# Mutating a minibinder against an archaeal DUF3227 protein

The target was a DUF3227 domain-containing protein from a Candidatus Bathyarchaeota archaeon.

Target sequence: MNDNKNKQSFKLSEEELEKEFNNLLLEALDDSLSALGASIKEALYFHLEKLFSVKKETICNDPEKLSDGLAKIFGLGSKFIEKMIIDFVINRTGCKLSSDFQKQSFAESIQQIKRIFIMNRIAR

Starting binder: SDDDDEEEEFIEHLRELLALLKENYPRNIRRYRRARRRGEDADQLEEIVILQRDLIVLLEARIARRARRA

The two are predicted to dock like this:
Amino acid sequence: MNDNKNKQSFKLSEEELEKEFNNLLLEALDDSLSALGASIKEALYFHLEKLFSVKKETICNDPEKLSDGLAKIFGLGSKFIEKMIIDFVINRTGCKLSSDFQKQSFAESIQQIKRIFIMNRIAR
Amino acid sequence: SDDDDEEEEFIEHLRELLALLKENYPRNIRRYRRARRRGEDADQLEEIVILQRDLIVLLEARIARRARRA
């Protein structure tokens, strides 16, 4: 069995894993906004794109901008949406944040989950 | 049922989101009007208040549709 060659072929590079995580994050955003309603989701995408001059497909590449836009629109209510996004990502990856991270920003939480996601897939 | 409990909990979160939006919206309307009176750039504020108005209507309809099914 040619496991070393196949293991090398089946392991994603860190760059490919980062792209995979960013796609997962976009899925999490889309699912969380869809829970609010389809019309609400489309209105949010339209206005977030205008506020930050970005395409929907890249809005999750900068989680700090996404968080800022949600806060400008919803105020403290943005935390509810951010929690839905984090919960989705944790559920899909099996990654866990410690309770000490309750005080960190949305962007800090996403970056830590991304690091854990990549490390777990590189190591095994 | 257990599914009804989870659904009602989610709707209650939507009600909280709507309440915060309704509190924030008139504050942003006043900021927008003030910026306009002073001749300041109000374009971002305008985008925000238009979206907030639309979201209030959409969230109210979403919550009302769920209540009719209960």

Every structure here was computed, and every binding outcome was inferred from those models rather than measured.

## Step 1: Q44H

Gln44, on the binder's second helix, rested against target Leu51. Swapping it for histidine was expected to reduce affinity sharply, so the starting design remained the parent sequence. The mutant could not be placed reliably on the target, which left the cause unclear.

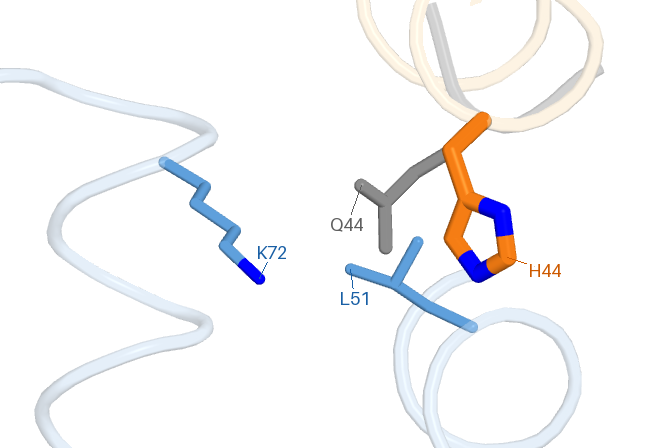
Q44H near target Leu51 and Lys72, with the old side chain in gray, the new one in orange and target residues in blue. Dashes in these pictures mark polar contacts in a single prediction; some don't hold up in repeat predictions, and the text doesn't count them.

## Step 2: R62N

Farther along that helix, binder Arg62 hydrogen-bonded to the backbone of target Ala35. Asparagine was expected to enhance affinity, and R62N entered the parent sequence. Asn62 bonded to the backbone of target Leu36 instead, while binder Phe10 picked up target Met84. A short amide may reach this stretch of backbone with less loss of flexibility than a long arginine.

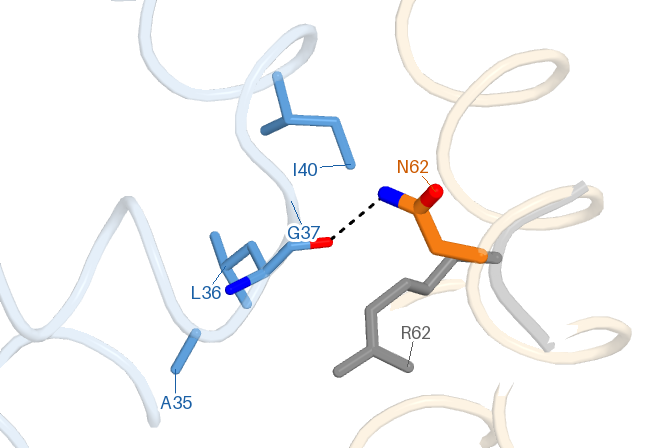
R62N beside target Ala35, Leu36, Gly37 and Ile40.

## Step 3: Q44H

The same histidine mutation was tried in the R62N background, where binder Gln44 still leaned on target Leu51. A large reduction in affinity was again expected, and it was discarded. His44 only grazed the leucine, suggesting that the rigid ring fitted this arrangement less well than flexible glutamine.

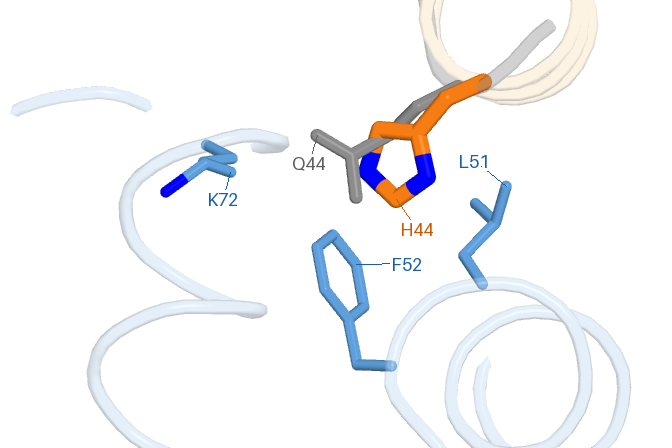
Q44H with target Leu51, Phe52 and Lys72.

## Step 4: E47H

Binder Glu47, in the second helix, lay against target His47 and Lys50, hydrogen-bonding to the former and forming a salt bridge with the latter. Histidine here was expected to reduce affinity greatly and was not kept. No dependable complex emerged, plausibly because the negative charge that complemented the lysine was gone.

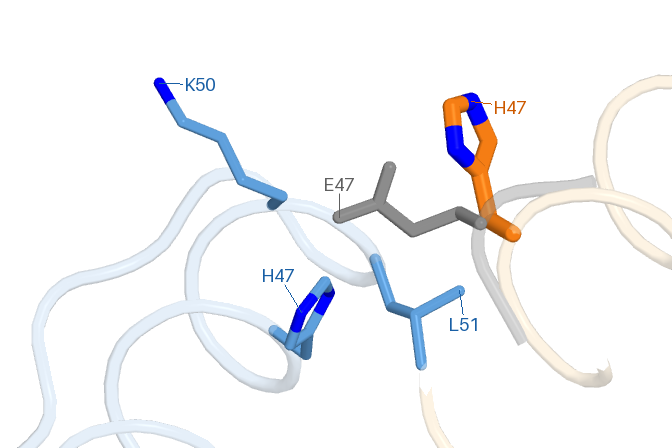
E47H facing target His47, Lys50 and Leu51.

## Step 5: H13N, E16M and L17I

These mutations fell on the binder's first helix, where His13 touched target Phe80, Glu16 had no lasting contact, and Leu17 met target Phe74 and Gly77. Together they were expected to reduce affinity, leaving the parent sequence unchanged.

All three new side chains touched Phe80, and Ile17 retained Phe74. Binder Leu20 also reached Phe80, whereas binder Phe10 lost it. Gathering more side chains around that ring was evidently not enough, though no single mutation could be blamed.

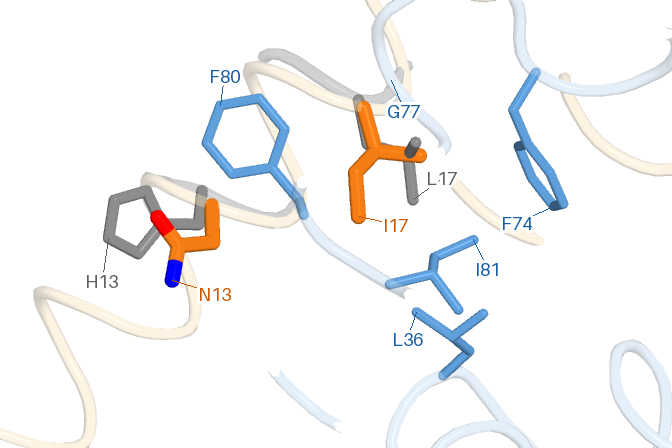
L17I and H13N among target Leu36, Phe74, Gly77, Phe80 and Ile81.

## Step 6: N24Q

Asn24, in the binder's first helix, only brushed target Lys72 and Gly75. Lengthening it to glutamine was expected to reduce affinity severely, and asparagine stayed. Gln24 kept just a faint contact with Gly75. Such marginal contacts did not explain the size of the effect.

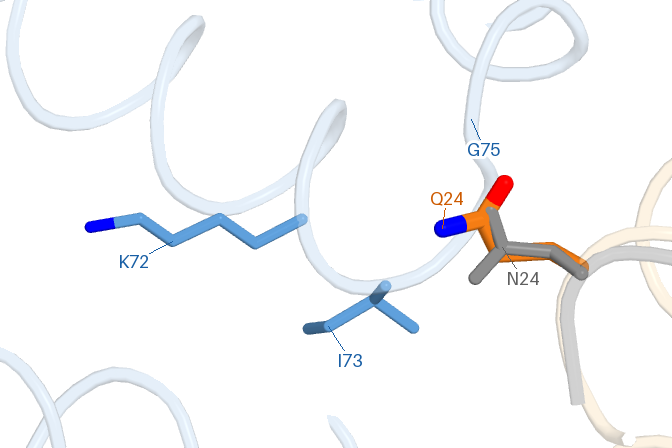
N24Q next to target Lys72, Ile73 and Gly75.

## Step 7: H13N, L17I and L20G

Binder His13 sat on target Phe80, Leu17 on target Phe74 and Gly77, and Leu20 on target Leu76 and Gly77. This combination was expected to enhance affinity, and all three mutations joined the parent sequence.

Asn13 kept Phe80, Ile17 nestled against Phe74, Phe80 and Ile81, and Gly20 scarcely met the target. Elsewhere on the binder, Glu16 gained Phe80 as Phe10 lost it, and Leu21 gained both a contact with target Ile73 and a backbone-to-backbone hydrogen bond with Phe74.

Removing the side chain at position 20 may have let the helix settle closer. However, this variant differed from step 5 both in having Gly20 and in retaining Glu16, so glycine could not take sole credit.

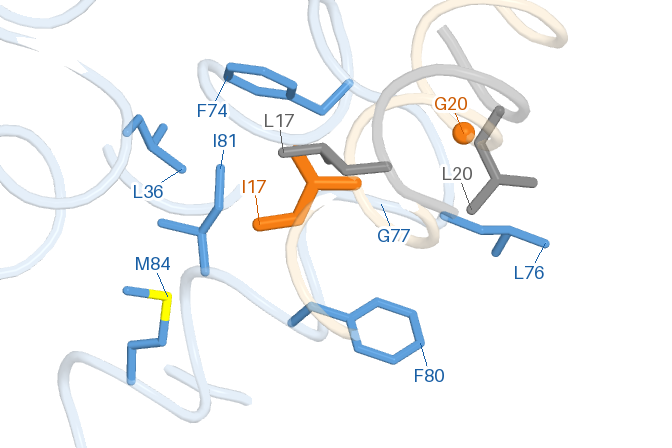
L17I and L20G against the target surface that includes Phe74, Leu76, Gly77, Phe80 and Ile81.

## Step 8: L21Q

Binder Leu21 now lay against target Ile73 and Phe74, with its backbone bonded to that of Phe74. With glutamine, affinity was expected to fall steeply, so the mutation was dropped. The model found no convincing binding mode. An amide probably gained too little from these greasy neighbors to pay for shedding its water.

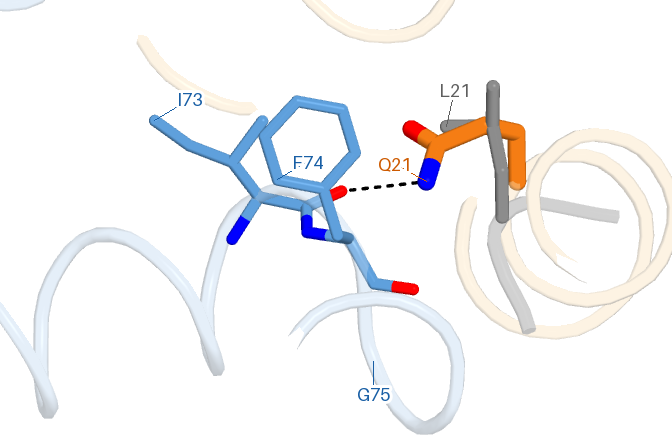
L21Q by target Ile73, Phe74 and Gly75.

## Step 9: L21N

Asparagine, closer to leucine in size and branching, was next placed at the same binder position against target Ile73 and Phe74. It too was expected to reduce affinity drastically, and Leu21 remained. The binder's placement was again uncertain, suggesting that a similar outline could not replace hydrophobic character.

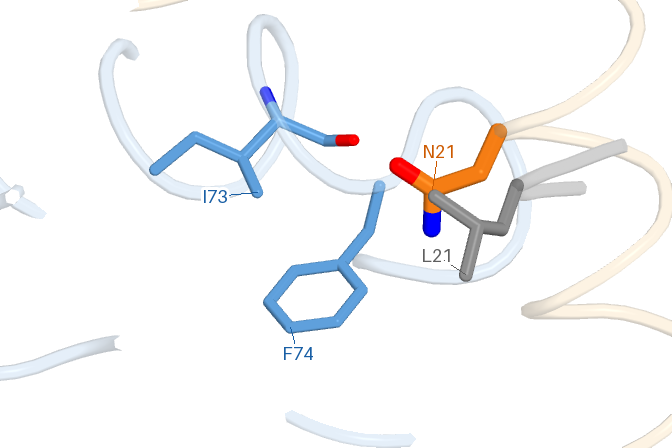
L21N alongside target Ile73 and Phe74.

## Step 10: E16L, N24A and Q44R

In the parent sequence, Glu16 touched target Phe80 and Gln44 touched target Leu51. Binder Asn24 by now hydrogen-bonded to the backbones of target Lys72 and Ile73 and rested on Gly75. The trio was expected to reduce affinity heavily and was set aside.

No trustworthy pose was obtained. Alanine cannot make side-chain hydrogen bonds, which offered one explanation, but the other mutations could also have contributed.

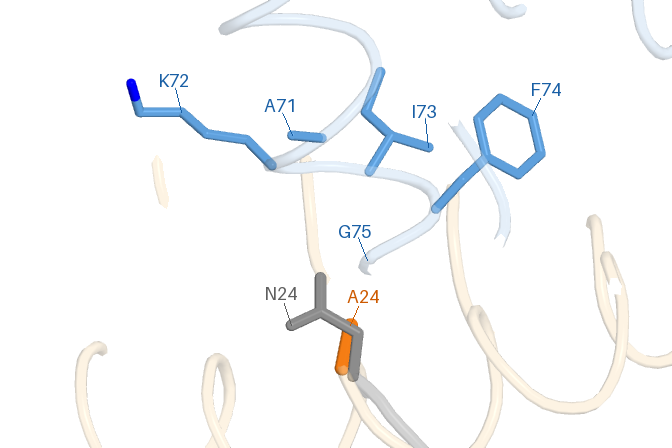
N24A beside the target segment from Ala71 to Gly75.

## Step 11: L21M

Methionine offered a nonpolar, unbranched alternative to binder Leu21, which contacted target Ile73 and Phe74. The expected result was a large reduction in affinity, and leucine was retained.

Met21 preserved the packing and backbone bond with Phe74 but missed Ile73. Binder Asn24 also lost its bond to Ile73, although binder Ile17 gained target Gly77. Together with the amide variants, this implied that the site needed leucine's shape as well as its hydrophobicity.

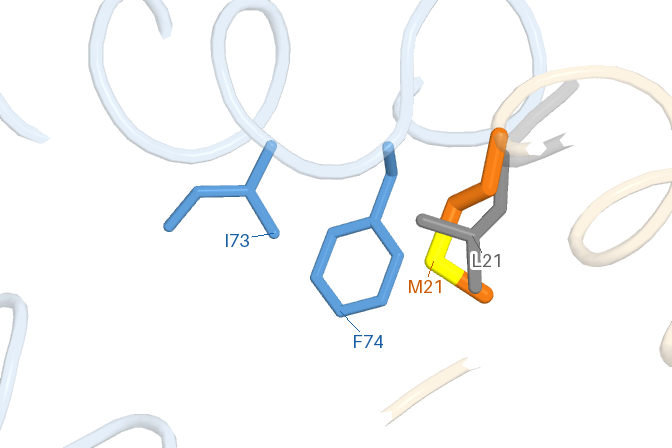
L21M with target Ile73 and Phe74.

## Step 12: N13L and L21M

Here methionine again replaced binder Leu21 at target Ile73 and Phe74, while leucine replaced binder Asn13 at target Phe80. The pair was expected to reduce affinity markedly, and neither was adopted.

Leu13 touched both Phe80 and target Met84, but Met21 again lacked Ile73, and binder Asn24 lost its bonds to target Lys72 and Ile73. Since L21M was already strongly unfavorable alone, little could be concluded about N13L.

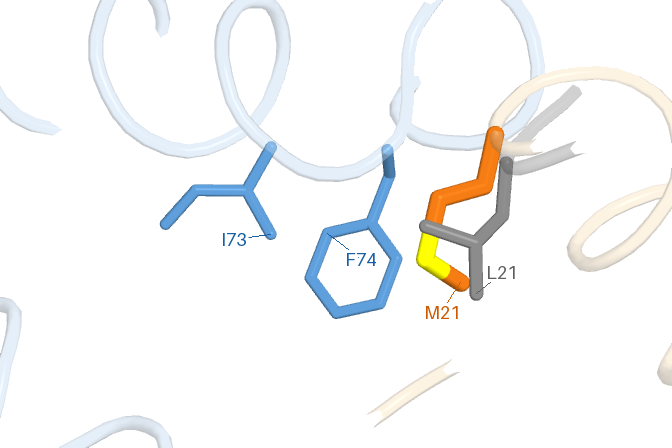
L21M from the double mutant, near target Ile73 and Phe74.

## Step 13: I17M, G20Y and L51H

Binder Ile17 contacted target Phe74, Phe80 and Ile81, while Gly20 skimmed target Phe74, Gly75 and Gly77. On the binder's second helix, Leu51 sat among target Ala43, His47 and Ile73. Affinity was expected to be greatly reduced, and the parent sequence stood.

The variant had no well-defined position on the target. Tyrosine may have crowded a close approach, or histidine may have disturbed a largely nonpolar contact, but these effects could not be separated from that of I17M.

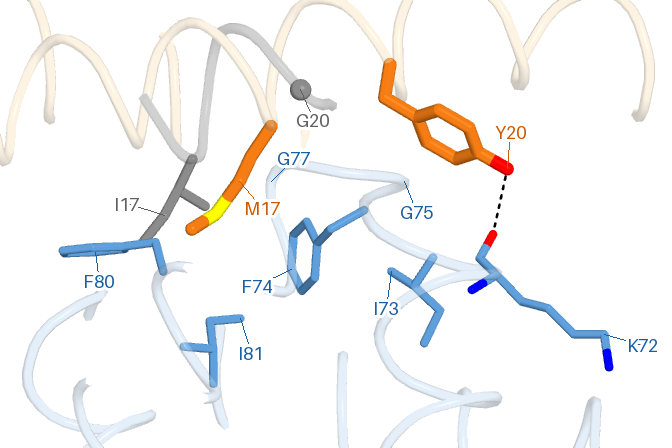
I17M and G20Y near target Ile73, Phe74, Gly75, Gly77, Phe80 and Ile81.

## Step 14: I17L, G20K and R27K

All three sites were in the binder's first helix: Ile17 against target Phe74, Phe80 and Ile81, Gly20 just grazing the target, and Arg27 without a consistent partner. The mutations were expected to reduce affinity substantially and were left behind.

Leu17 touched target Leu36, Phe74, Gly77 and Phe80, Lys20 met Gly77, and Lys27 stayed unengaged. Binder Phe10 regained Phe80 as Glu16 lost it, while binder Leu21 lost target Ile73 and its backbone bond to Phe74. This largely reversed the rearrangement in step 7, consistent with Ile17 and Gly20 helping to seat the helix.

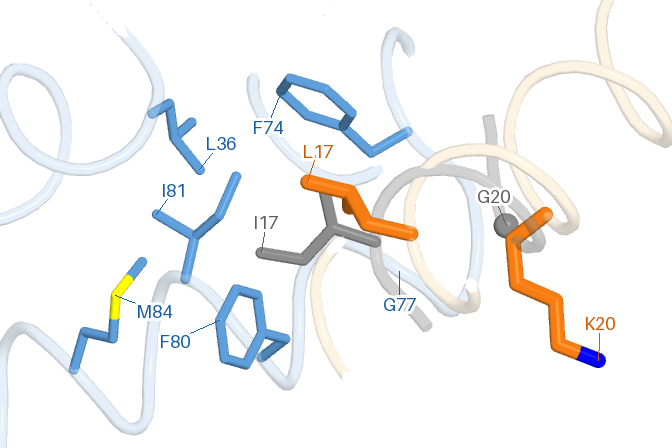
I17L and G20K with target Leu36, Phe74, Gly77, Phe80, Ile81 and Met84.

## Step 15: N24W, I48D and L51S

Binder Asn24 bonded to the backbones of target Lys72 and Ile73, binder Ile48 leaned on Lys72, and binder Leu51 met target Ala43, His47 and Ile73. A major reduction in affinity was expected, so none of the mutations was carried forward.

The complex could not be modelled with confidence. Tryptophan might have obstructed the backbone bonds, while aspartate and serine removed nonpolar surface, and any of these could have mattered.

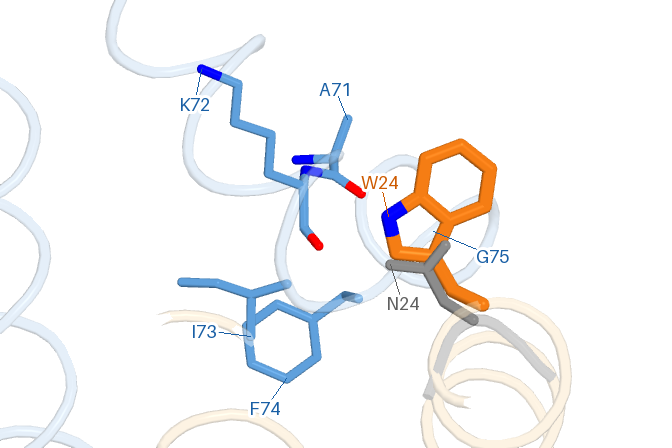
N24W laid onto the parent sequence's pose, beside target Ala71 through Gly75.

## Step 16: R31E and Q44H

Arg31, in the binder's first helix, had no stable target contact, and binder Gln44 still touched target Leu51. Mutating both was expected to enhance affinity, and this variant became the parent sequence.

Glu31 formed a salt bridge with target Lys72, His44 packed against Leu51, and binder Asn24 added target Phe74. Reversing a positive charge near a lysine was a plausible source of the gain, but R31E was never tried alone. Histidine had fared poorly in steps 1 and 3, so its effect may have depended on Glu31 or on the mutations from step 7.

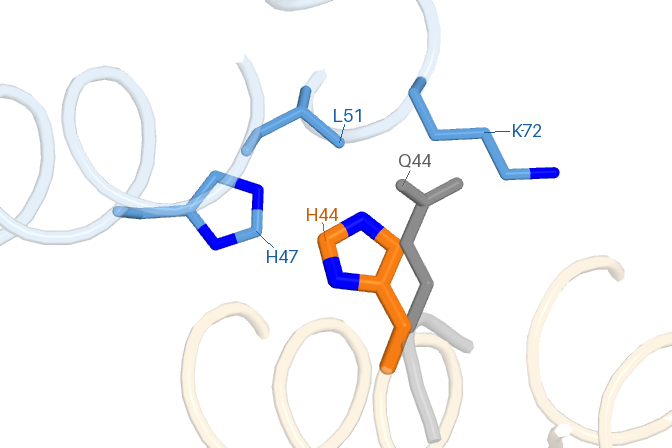
Q44H near target His47, Leu51 and Lys72.

## Step 17: N13R, I17Q and N62P

Binder Asn13 touched target Phe80, binder Ile17 occupied the patch of target Phe74, Phe80 and Ile81, and binder Asn62 bonded to the backbone of target Leu36. These replacements were expected to reduce affinity sharply and were rejected.

No credible arrangement was found. Possible causes included charged and polar groups on the hydrophobic patch, and a proline that could strain the second helix and could not donate asparagine's hydrogen bond.

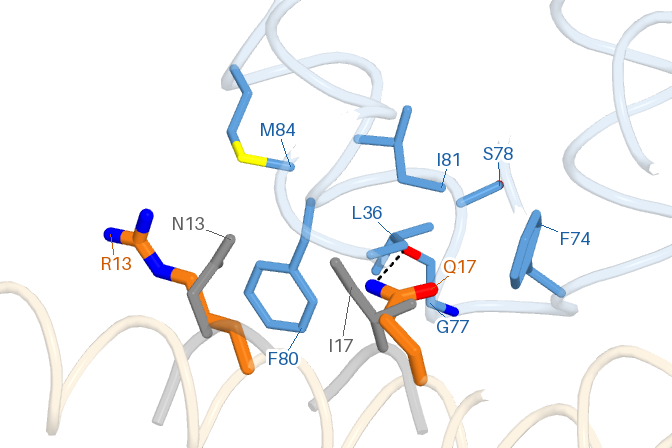
I17Q and N13R around target Leu36, Phe74, Phe80, Ile81 and Met84.

## Step 18: N28D and A70L

Asn28, in the binder's first helix, hydrogen-bonded to the backbone of target Lys72, while Ala70 at the binder's tail had no steady partner. The two mutations were expected to reduce affinity by a wide margin, and the parent sequence was kept.

Asp28 hardly reached Lys72, and Leu70 remained unengaged. Binder Leu21 lost its backbone bond to target Phe74, and binder Asn24 lost both Phe74 and its bond to target Ile73. N28D was the likelier cause, though not isolated: even beside a lysine, aspartate cannot replace an amide as a donor to a backbone carbonyl.

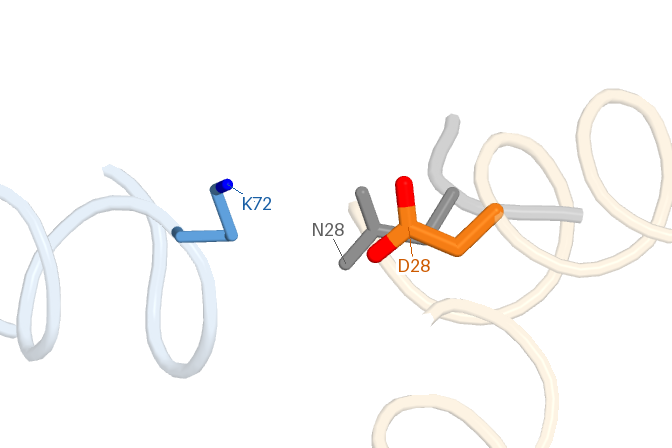
N28D beside target Lys72.

## Step 19: I17P and L58R

Binder Ile17 contacted target Phe74, Phe80 and Ile81, and Leu58, in the binder's second helix, covered target Ser39 and Ile40. Affinity was expected to drop considerably, and neither mutation was retained.

Pro17 kept its neighbors and added target Leu36, whereas Arg58 held only Ile40. Binder Leu14, Ile48 and Gln52 gained contacts with target Leu36, Leu51 and Ile73, respectively. However, binder Leu21 lost its backbone bond to Phe74, and binder Asn24 lost Phe74 and its bond to Ile73. Proline may have distorted the first helix, although arginine could have shared the blame.

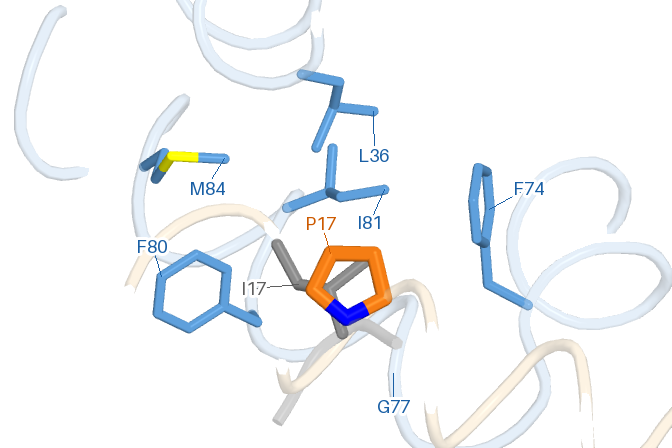
I17P among target Leu36, Phe74, Gly77, Phe80, Ile81 and Met84.

## The resulting design and what the predictions favored

The best design came from step 16 and carried H13N, L17I, L20G, R31E, Q44H and R62N. It had a confidently modelled interface and was expected to have much higher affinity than the starting binder.

Final sequence: SDDDDEEEEFIENLREILAGLKENYPRNIREYRRARRRGEDADHLEEIVILQRDLIVLLEANIARRARRA

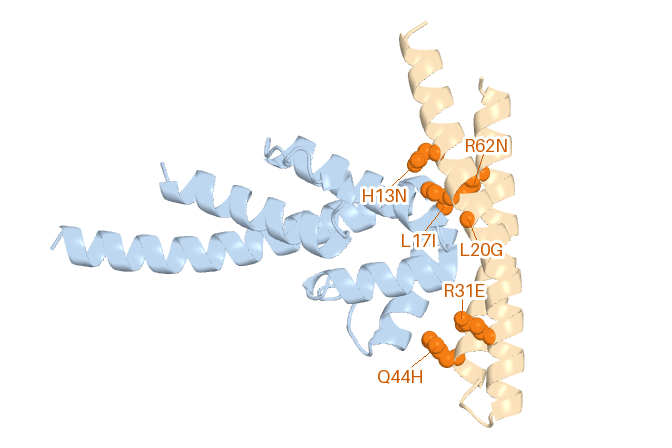
The final complex, with the target in pale blue, the binder in pale orange and side chains that differ from the start as orange spheres.

The predictions favored a closely fitted hydrophobic core, with binder Ile17 on target Phe74, Phe80 and Ile81, and binder Leu21 on target Ile73 and Phe74. Binder Leu51, Leu55, Leu58 and Leu59 extended the packing toward target Ile40 and Ala43, though none was mutated alone. Glycine at binder position 20 appeared to leave room for a close approach.

Around that core, the models preferred short amides at binder positions 24, 28 and 62, bonding to the target backbone at Lys72, Ile73 and Leu36. They also favored glutamates at binder positions 31 and 47, opposite target Lys72 and Lys50. Histidine at binder position 44 was accommodated only in the later background.

The predictions argued against replacing binder Leu21, even with methionine, lengthening Asn24 or removing Glu47's charge. Less directly, they disfavored a large side chain at binder position 20, aspartate at 28 and prolines within the helices. Added contacts elsewhere did not compensate when the hydrogen bonds to the target backbone from Lys72 to Phe74 were disrupted.